Fv variants against the bacterial UPF0235 protein CJD35_18490

Target sequence: MARPKVSCPPRADILALVDGAGRLPVRVTPNASADAITLATADGILHVRTTATPEGGKANEAVLKLLAAALGQPVSALELLRGSTGRNKIVRVI

Starting Fv, numbered sequentially along its heavy (H:) and light (L:) chains: VH: QVQLVQSGAEVKKPGASVKVSCKAFGYTFTEYEIHWVRQAPGQGLEWVGWIDPENGETRYAQKFQGRVTMTRDTSISTAYMELSRLRSDDTAVYYCARTYSFLYRELASWGQGTMVTVSS VL: DIQMTQSPSSVSASVGDRVTIACQASQYVALRLNWYQQRPGKAPQLLIYAARILHSGVPSRFSGSGSGTDFTLTINSLQPEDFATYYCQQNHHQPQTFGGGTKLEIK

Backbone model:
């Protein structure tokens, strides 16, 4: 079954936020009403909303899956570097 | 409460190396990047590079690639910057600085600076 | 490398004046633009990050604006402690780069 399209910015706009070391800062909202990725206009941070709960690492898994899909990459190409227990996270891309 | 304390001033001859230390207090050392920034006398600020203290990953400005090495010792919460093959235009105050938020990576906490003088 | 051009390079002003400092990036840097204050003989201190957000403890007379390539630091009602050199910095692209600085002097 095809996965429903998640609202998100163009891939190029997400890649523009990745630094020279492949680090992508994100802010996460778990327990959201829907999955979405947005580019915050107030501070330029990528905001990831997930329906997943924060417990048991479920939100972290969901965030990596959403980002991987938005970037057209396998989840295994992404790694959570910082913020495993908080809203603010750093993800390695590439 | 966050404090970065750097090693003392150094005087070096051209061709030598210098190693500056930056000891961190008041936070979990491995959670935040350490950046190095220098300032030649009467001049502006110049970014040298950064180190991730958790895994030792580094990035250097191209100008310093091949001459700079950034390391850390997590057991004593200390970052190091070593600059080799010194020349007179390396004379500067060298600062270490820590990000305040890893999300925004702004440099909010700075060491006092270490003057490195390279003279023949 | 991204060039950061500050203007003016120096400015003379009086206590109570309003001062505006411009910073222009040679390429798009989104909102990833920071402002620092440096008093003589001291390390830089962060004033503003993400172009517009005041760092904790920074007086509200400081404000930042702009996005993309053109940015402004504004100081309303200058105080004696505000006479210093101000630097912008982009941290969107590596290497991170600073502007040349703006020296704010008492008239």
């Amino acid at each position: 079954m095809a996965r429903p399209k998640v609202s998100c910015p163009p891939r190029a706009d997400i890649l523009a936020l990745v630094d020279g070391a492949g680090r992508l800062p994100v802010r996460v909202t778990p327990n959201a009403s829907a999955d979405a990725i947005t580019l915050a206009t107030a501070d330029g941070i990528l905001h990831v909303r997930t329906t997943a709960t924060p417990e048991g690492g479920k939100a972290n898994e969901a965030v990596l899956k959403l980002l991987a899909a938005a970037l057209g990459q396998p989840v295994s190409a992404l790694e959570l570097l910082r913020g495993s227990t908080g809203r603010n996270k750093i993800v390695r891309v590439i | 409460q966050v404090q970065l304390v750097q090693s003392g001033a150094e005087v070096k001859k051209p061709g030598a190396s210098v190693k500056v230390s930056c000891k961190a207090f008041g936070y979990t050392f491995t959670e935040y990047e350490i950046h190095w920034v220098r300032q030649a006398p009467g001049q502006g600020l110049e970014w040298v590079g950064w180190i991730d203290p958790e895994n030792g990953e580094t990035r250097y400005a191209q100008k310093f690639q091949g001459r700079v090495t950034m390391t850390r010792d997590t057991s004593i919460s200390t970052a190091y910057m070593e600059l080799s093959r010194l020349r007179s235009d390396d004379t500067a105050v060298y600062y270490c600085a820590r990000t305040y938020s890893f999300l925004y990576r702004e440099l909010a906490s700075w060491g006092q600076g270490t003057m490195v003088t390279v003279s023949s | 490398d991204i060039q950061m051009t500050q203007s003016p390079s120096s400015v003379s002003a009086s206590v109570g004046d309003r001062v505006t400092i411009a910073c222009q990036a040679s390429q798009y840097v989104a909102l990833r633009l920071n402002w620092y204050q440096q008093r003589p003989g001291k390390a830089p201190q962060l004033l503003i990050y993400a172009a517009r957000i005041l760092h904790s403890g920074v007086p509200s007379r400081f404000s930042g604006s702009g996005s993309g390539t053109d940015f402004t630091l504004t100081i309303n009602s200058l105080q004696p402690e505000d006479f210093a050199t101000y630097y912008c910095q982009q941290n969107h692209h590596q290497p991170q780069t600073f502007g040349g600085g703006t020296k704010l002097e008492i008239k």

All structures and effects on binding described here are computed predictions, not measurements.

1. Is predicted binding to the target worse or better with H:Y32H? Result: Neither; it is about unchanged. H:Tyr32, in CDR-H1, makes no consistent contact with the target, and neither does the smaller histidine, which probably explains the tie. The starting Fv remains the parent, the best design so far and the one on which the next is built.

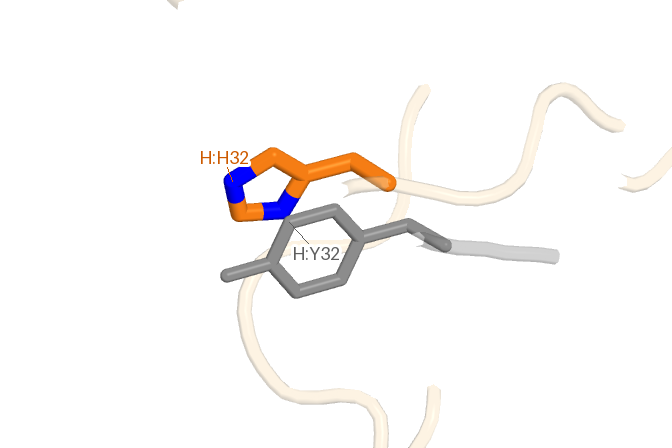
H:Y32H, with the old side chain gray and the new one orange; target residues, blue in close-ups, are too distant to appear here. Dashes in these pictures mark polar contacts in a single prediction; the text goes by what most predictions agree on, which may be fewer bonds.

2. Is H:E33N together with H:R59Y a predicted upgrade over the parent for binding? Result: No, it is a large downgrade. In the parent, H:Glu33 of CDR-H1 forms a salt bridge with target Arg23, and H:Arg59 of CDR-H2 rests against target Ala21. The variant cannot be placed reliably on the target. Neutral asparagine cannot supply the charge pairing, a plausible cause, but the tyrosine ring could also be responsible. Neither change is kept.

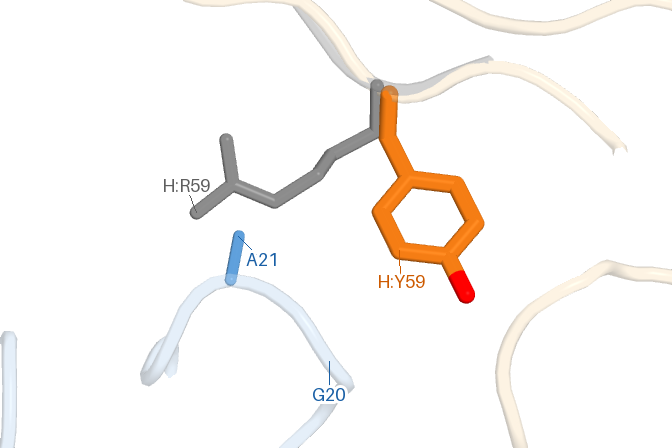
H:R59Y, overlaid on the parent's pose, with target Gly20 and Ala21.

3. True or false: the design with H:Y32H and H:F102I is expected to outperform the parent in binding. Result: True, it is expected to outperform it. In CDR-H3, H:Ile102 lies against target Arg82, Asn88, Lys89 and Ile90, as the phenylalanine does, and neighboring H:Leu103 gains a contact with target Arg27. H:His32 only grazes target Arg82. Since H:Y32H alone is neutral, isoleucine is the likelier contributor, perhaps because its compact, branched shape fits these strands better than a ring. Both changes pass into the new parent.

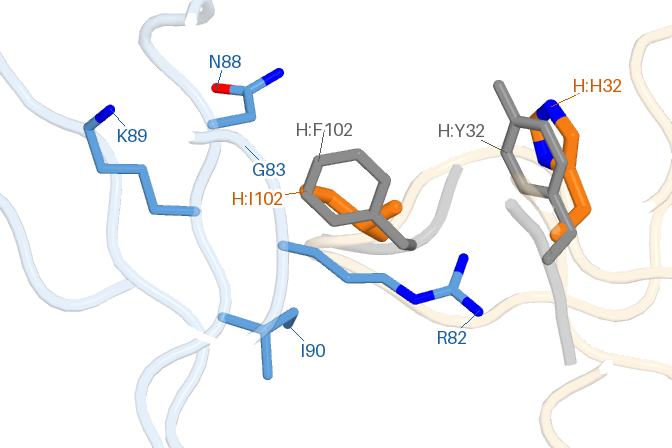
H:F102I and H:Y32H, with target Arg82, Gly83, Asn88, Lys89 and Ile90.

4. Does the design with H:N55D and H:I102F retain less predicted affinity than the parent? Result: Yes, far less. The parent's H:Asn55, in CDR-H2, just brushes target Arg23, while H:Ile102 covers target Arg82 and Asn88 to Ile90; the variant has no dependable binding geometry. Restoring phenylalanine presumably gives up the previous gain. Yet this design differs from design 1 only by the aspartate, so that change may hurt too, perhaps by crowding more negative charge among H:Asp52, H:Glu54 and H:Glu57. The parent stays.

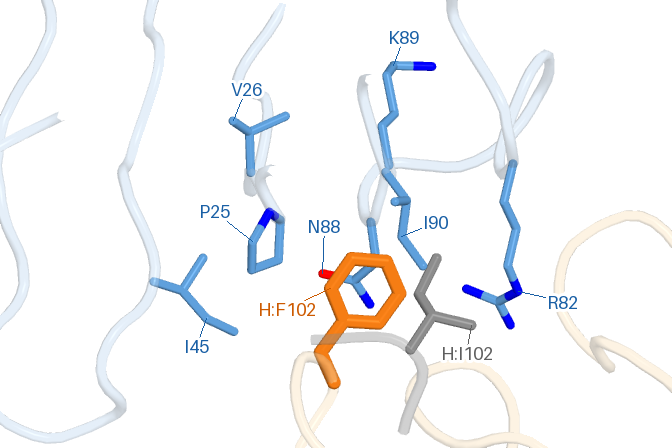
H:I102F, with target residues including Arg82, Asn88, Lys89 and Ile90.

5. Is the design with H:I102M and L:R32L expected to keep, gain or lose binding? Result: It is likely to lose a great deal. In the parent, L:Arg32 of CDR-L1 lies against target Leu17 and donates a hydrogen bond to its backbone, which a leucine side chain cannot do. Methionine, meanwhile, puts a longer, more flexible chain where H:Ile102 meets the target's strands. No trustworthy complex emerges, and the two effects cannot be separated. Both changes are dropped.

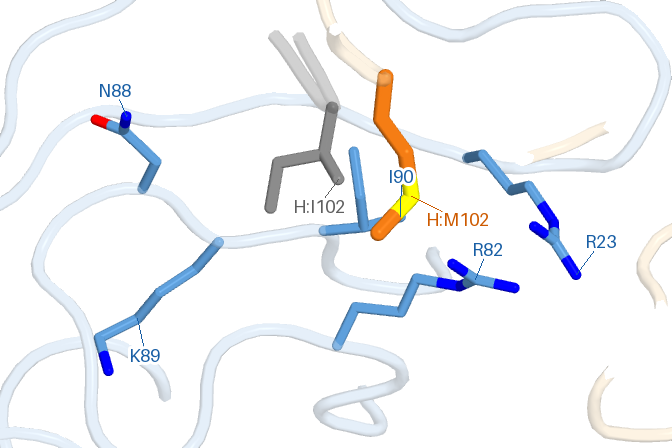
H:I102M, overlaid on the parent's pose, with target Arg23, Arg82, Asn88, Lys89 and Ile90.

6. Relative to the parent, is the L:A30V design modelled as a tighter or a looser binder? Result: Tighter. L:Ala30, in CDR-L1, has no lasting contact with the target, whereas valine reaches Leu17 in a target helix. Its two extra carbons probably help by burying more nonpolar surface against that leucine. The change is carried forward.

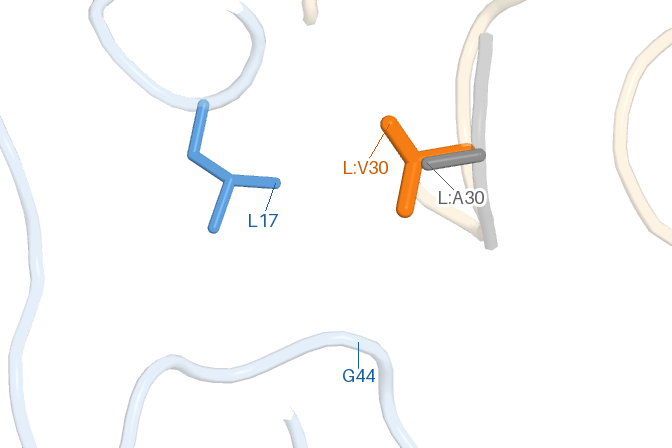
L:A30V, with target Leu17 and Gly44.

7. Is computed binding worse or better with H:N55Q? Result: Neither; it stays about level. H:Asn55 makes only glancing contact with target Arg23, and the longer glutamine skims both Arg23 and Leu81 of the target. Exchanging one neutral amide for another at the rim seems to matter little. The parent keeps asparagine.

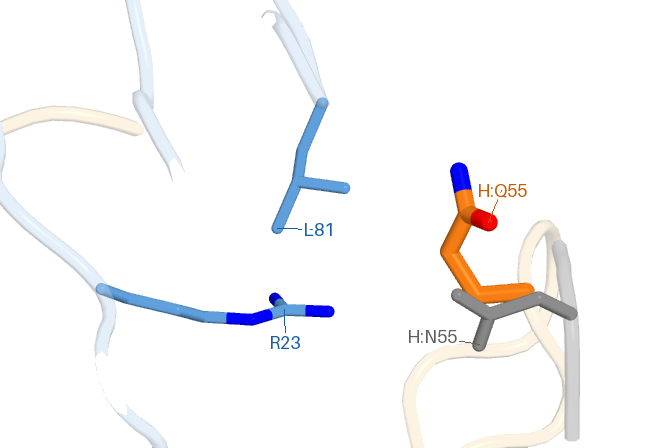
H:N55Q, with target Arg23 and Leu81.

8. Is H:R59Q with L:L31D an upgrade over the parent for predicted binding? Result: No, it is a steep downgrade. The parent's H:Arg59 touches target Ala21 but sits near the like charge of target Arg92, and L:Leu31 of CDR-L1 leans on target Asp43. Glutamine might relieve one repulsion, while aspartate might create another. With no reliable placement for the variant, this pair alone cannot show which change is at fault. Neither is kept.

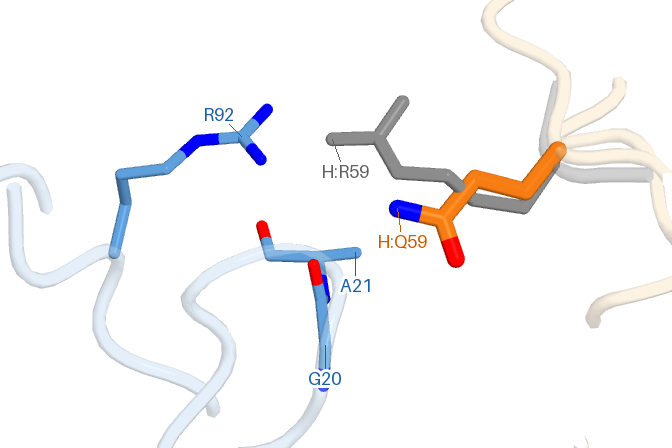
H:R59Q, overlaid on the parent's pose, with target Gly20, Ala21 and Arg92.

9. True or false: the L:H92Y design is predicted to outperform the parent in binding. Result: False, it is predicted to underperform. L:His92, in CDR-L3, hydrogen-bonds to the backbone of target Ala16 and touches target Leu17. Tyrosine contacts both residues but lacks the bond. Also lost are the salt bridge from H:Glu54 to target Arg82 and the packing of L:Arg32 and L:Gln94 against target Leu17 and Gly20, respectively. The larger ring may therefore nudge the whole interface. Histidine stays.

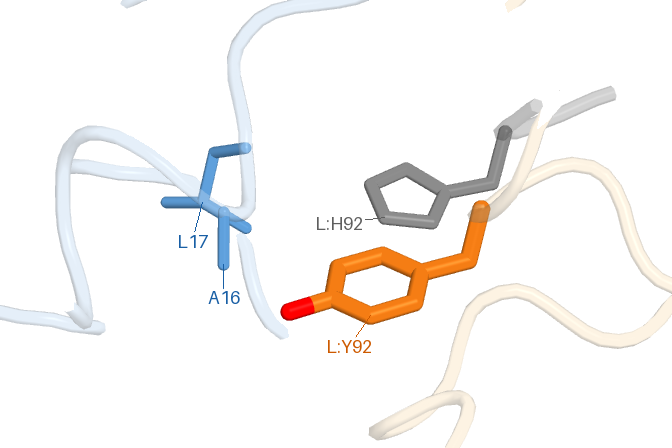
L:H92Y, with target Ala16 and Leu17.

10. Does the H:L103W design retain less modelled affinity than the parent? Result: Yes, much less. H:Leu103, in CDR-H3, nestles among target Pro25, Val26, Arg27, Ile45 and Asn88. With tryptophan, the Fv finds no convincing position on the target. Both side chains are hydrophobic, so the likely problem is that the rigid double ring is too large for this spot. The change is discarded.

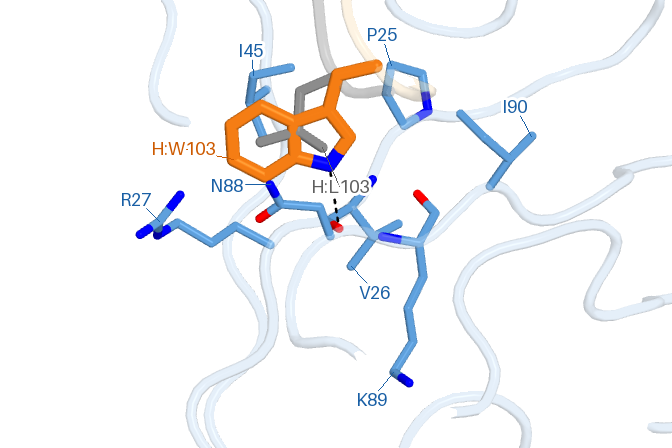
H:L103W, with target residues including Pro25, Val26, Arg27, Ile45 and Asn88.

11. Would you expect the L:V30I design to keep, gain or lose binding? Result: It is predicted to keep about the same binding. Isoleucine meets target Leu17 just as valine does. Once the side chain reaches that leucine, another carbon apparently adds little. The parent retains valine.

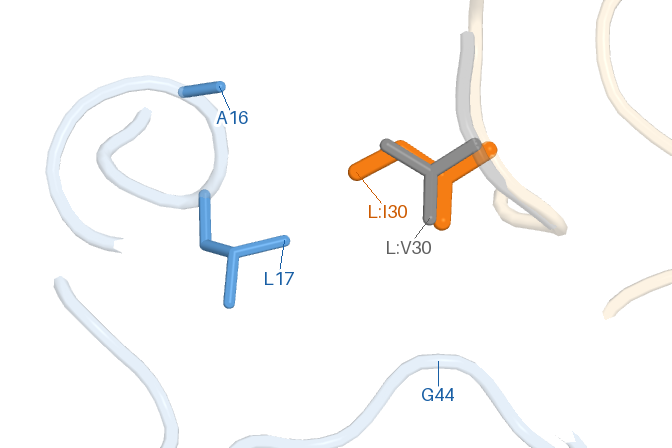
L:V30I, with target Ala16, Leu17 and Gly44.

12. Relative to the parent, is the design with L:L31D alone predicted to be a tighter or a looser binder? Result: Far looser. L:Leu31 sits against target Asp43, and with aspartate in its place the bound arrangement becomes uncertain. Trading a nonpolar contact for two adjacent negative charges is the probable cause. This change is enough to account for design 8, though the effect of H:R59Q alone remains unknown. Leucine stays.

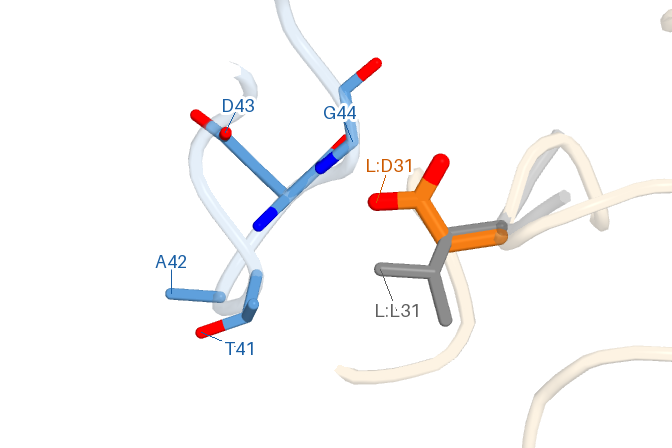
L:L31D, overlaid on the parent's pose, with target Thr41, Ala42, Asp43 and Gly44.

13. Is predicted binding worse or better with H:L103I? Result: Neither; it is essentially unchanged. Isoleucine keeps leucine's contacts with target Pro25, Ile45 and Asn88 and gives up those with Val26 and Arg27. Set beside the tryptophan result, this suggests that the site tolerates different branching provided the side chain stays about the same size. The parent is retained.

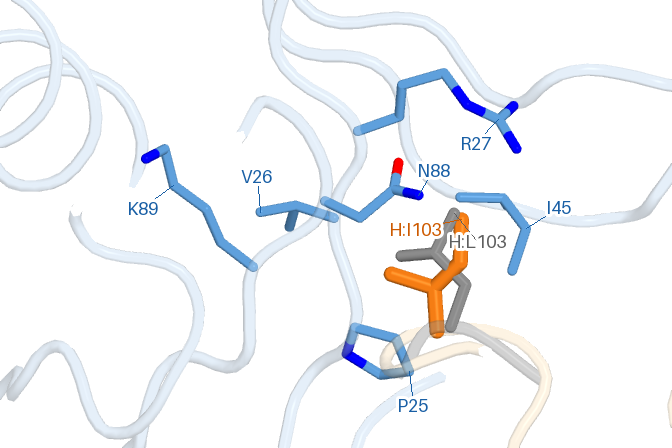
H:L103I, with target Pro25, Val26, Arg27, Ile45, Asn88 and Lys89.

14. Is H:T30A an upgrade over the parent for computed binding? Result: No, it is a sideways move. H:Thr30, in CDR-H1, hydrogen-bonds to target Arg82 through its own backbone, and alanine does the same. The threonine side chain thus appears dispensable, but the change brings no advantage and is not adopted.

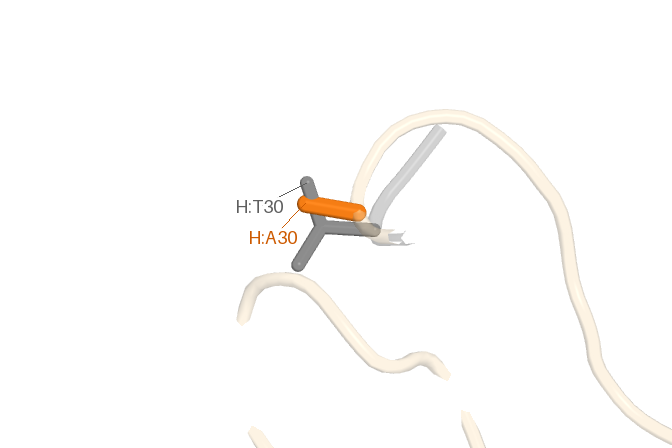
H:T30A, with no target residue near enough to be drawn.

15. True or false: the H:R105L design is expected to outperform the parent in binding. Result: True, by a wide predicted margin. H:Arg105, in CDR-H3, forms a salt bridge with target Asp19; leucine instead settles against target Ile90. L:Arg32 gains contact with target Pro25, and L:His92 adds a hydrogen bond between its backbone and that of target Gly20. In exchange, H:Asp52 and H:Glu57 lose their salt bridges to target Arg23, and H:Leu103 leaves target Arg27. Nonpolar burial, with one less positive charge near an arginine-rich surface, plausibly outweighs the lost charge pairs. The change is kept.

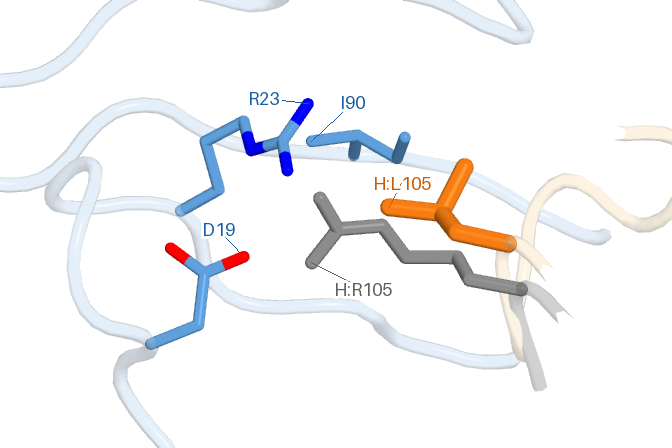
H:R105L, with target Asp19, Arg23 and Ile90.

Design 15 is the best overall. It carries H:Y32H, H:F102I, H:R105L and L:A30V, has a confidently modelled interface, and is predicted to bind far better than the starting Fv.

Its sequence: VH: QVQLVQSGAEVKKPGASVKVSCKAFGYTFTEHEIHWVRQAPGQGLEWVGWIDPENGETRYAQKFQGRVTMTRDTSISTAYMELSRLRSDDTAVYYCARTYSILYLELASWGQGTMVTVSS VL: DIQMTQSPSSVSASVGDRVTIACQASQYVVLRLNWYQQRPGKAPQLLIYAARILHSGVPSRFSGSGSGTDFTLTINSLQPEDFATYYCQQNHHQPQTFGGGTKLEIK

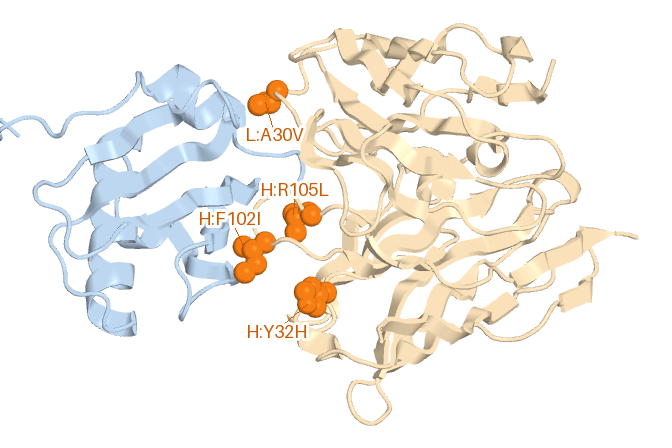
The whole final complex, with the target pale blue, the binder pale orange and the side chains that differ from the start as orange spheres.

Against the target's strands, the predictions favor medium-sized aliphatic side chains in CDR-H3: isoleucine at H:102 against target Asn88 to Ile90, leucine or isoleucine at H:103 among target Pro25, Ile45 and Asn88, and leucine at H:105 against target Ile90. In the light chain, they favor valine or isoleucine at L:30 to reach target Leu17, leucine at L:31 beside target Asp43, and histidine at L:92 to bond with the backbone of target Ala16.

The best model also keeps the hydrogen bond from L:Arg32 to the backbone of target Leu17, and pairs H:Glu33, H:Asp52 and H:Glu57 with target Arg23, Arg82 and Arg92, respectively, although none of these binder residues is tested alone. Alanine at H:30, histidine at H:32 and glutamine at H:55 each make little difference.

The predictions disfavor a negative charge at L:31, tryptophan at H:103 and tyrosine at L:92. Less certainly, because the changes come in pairs, they also argue against removing H:Glu33 or L:Arg32, or adding an acid at H:55.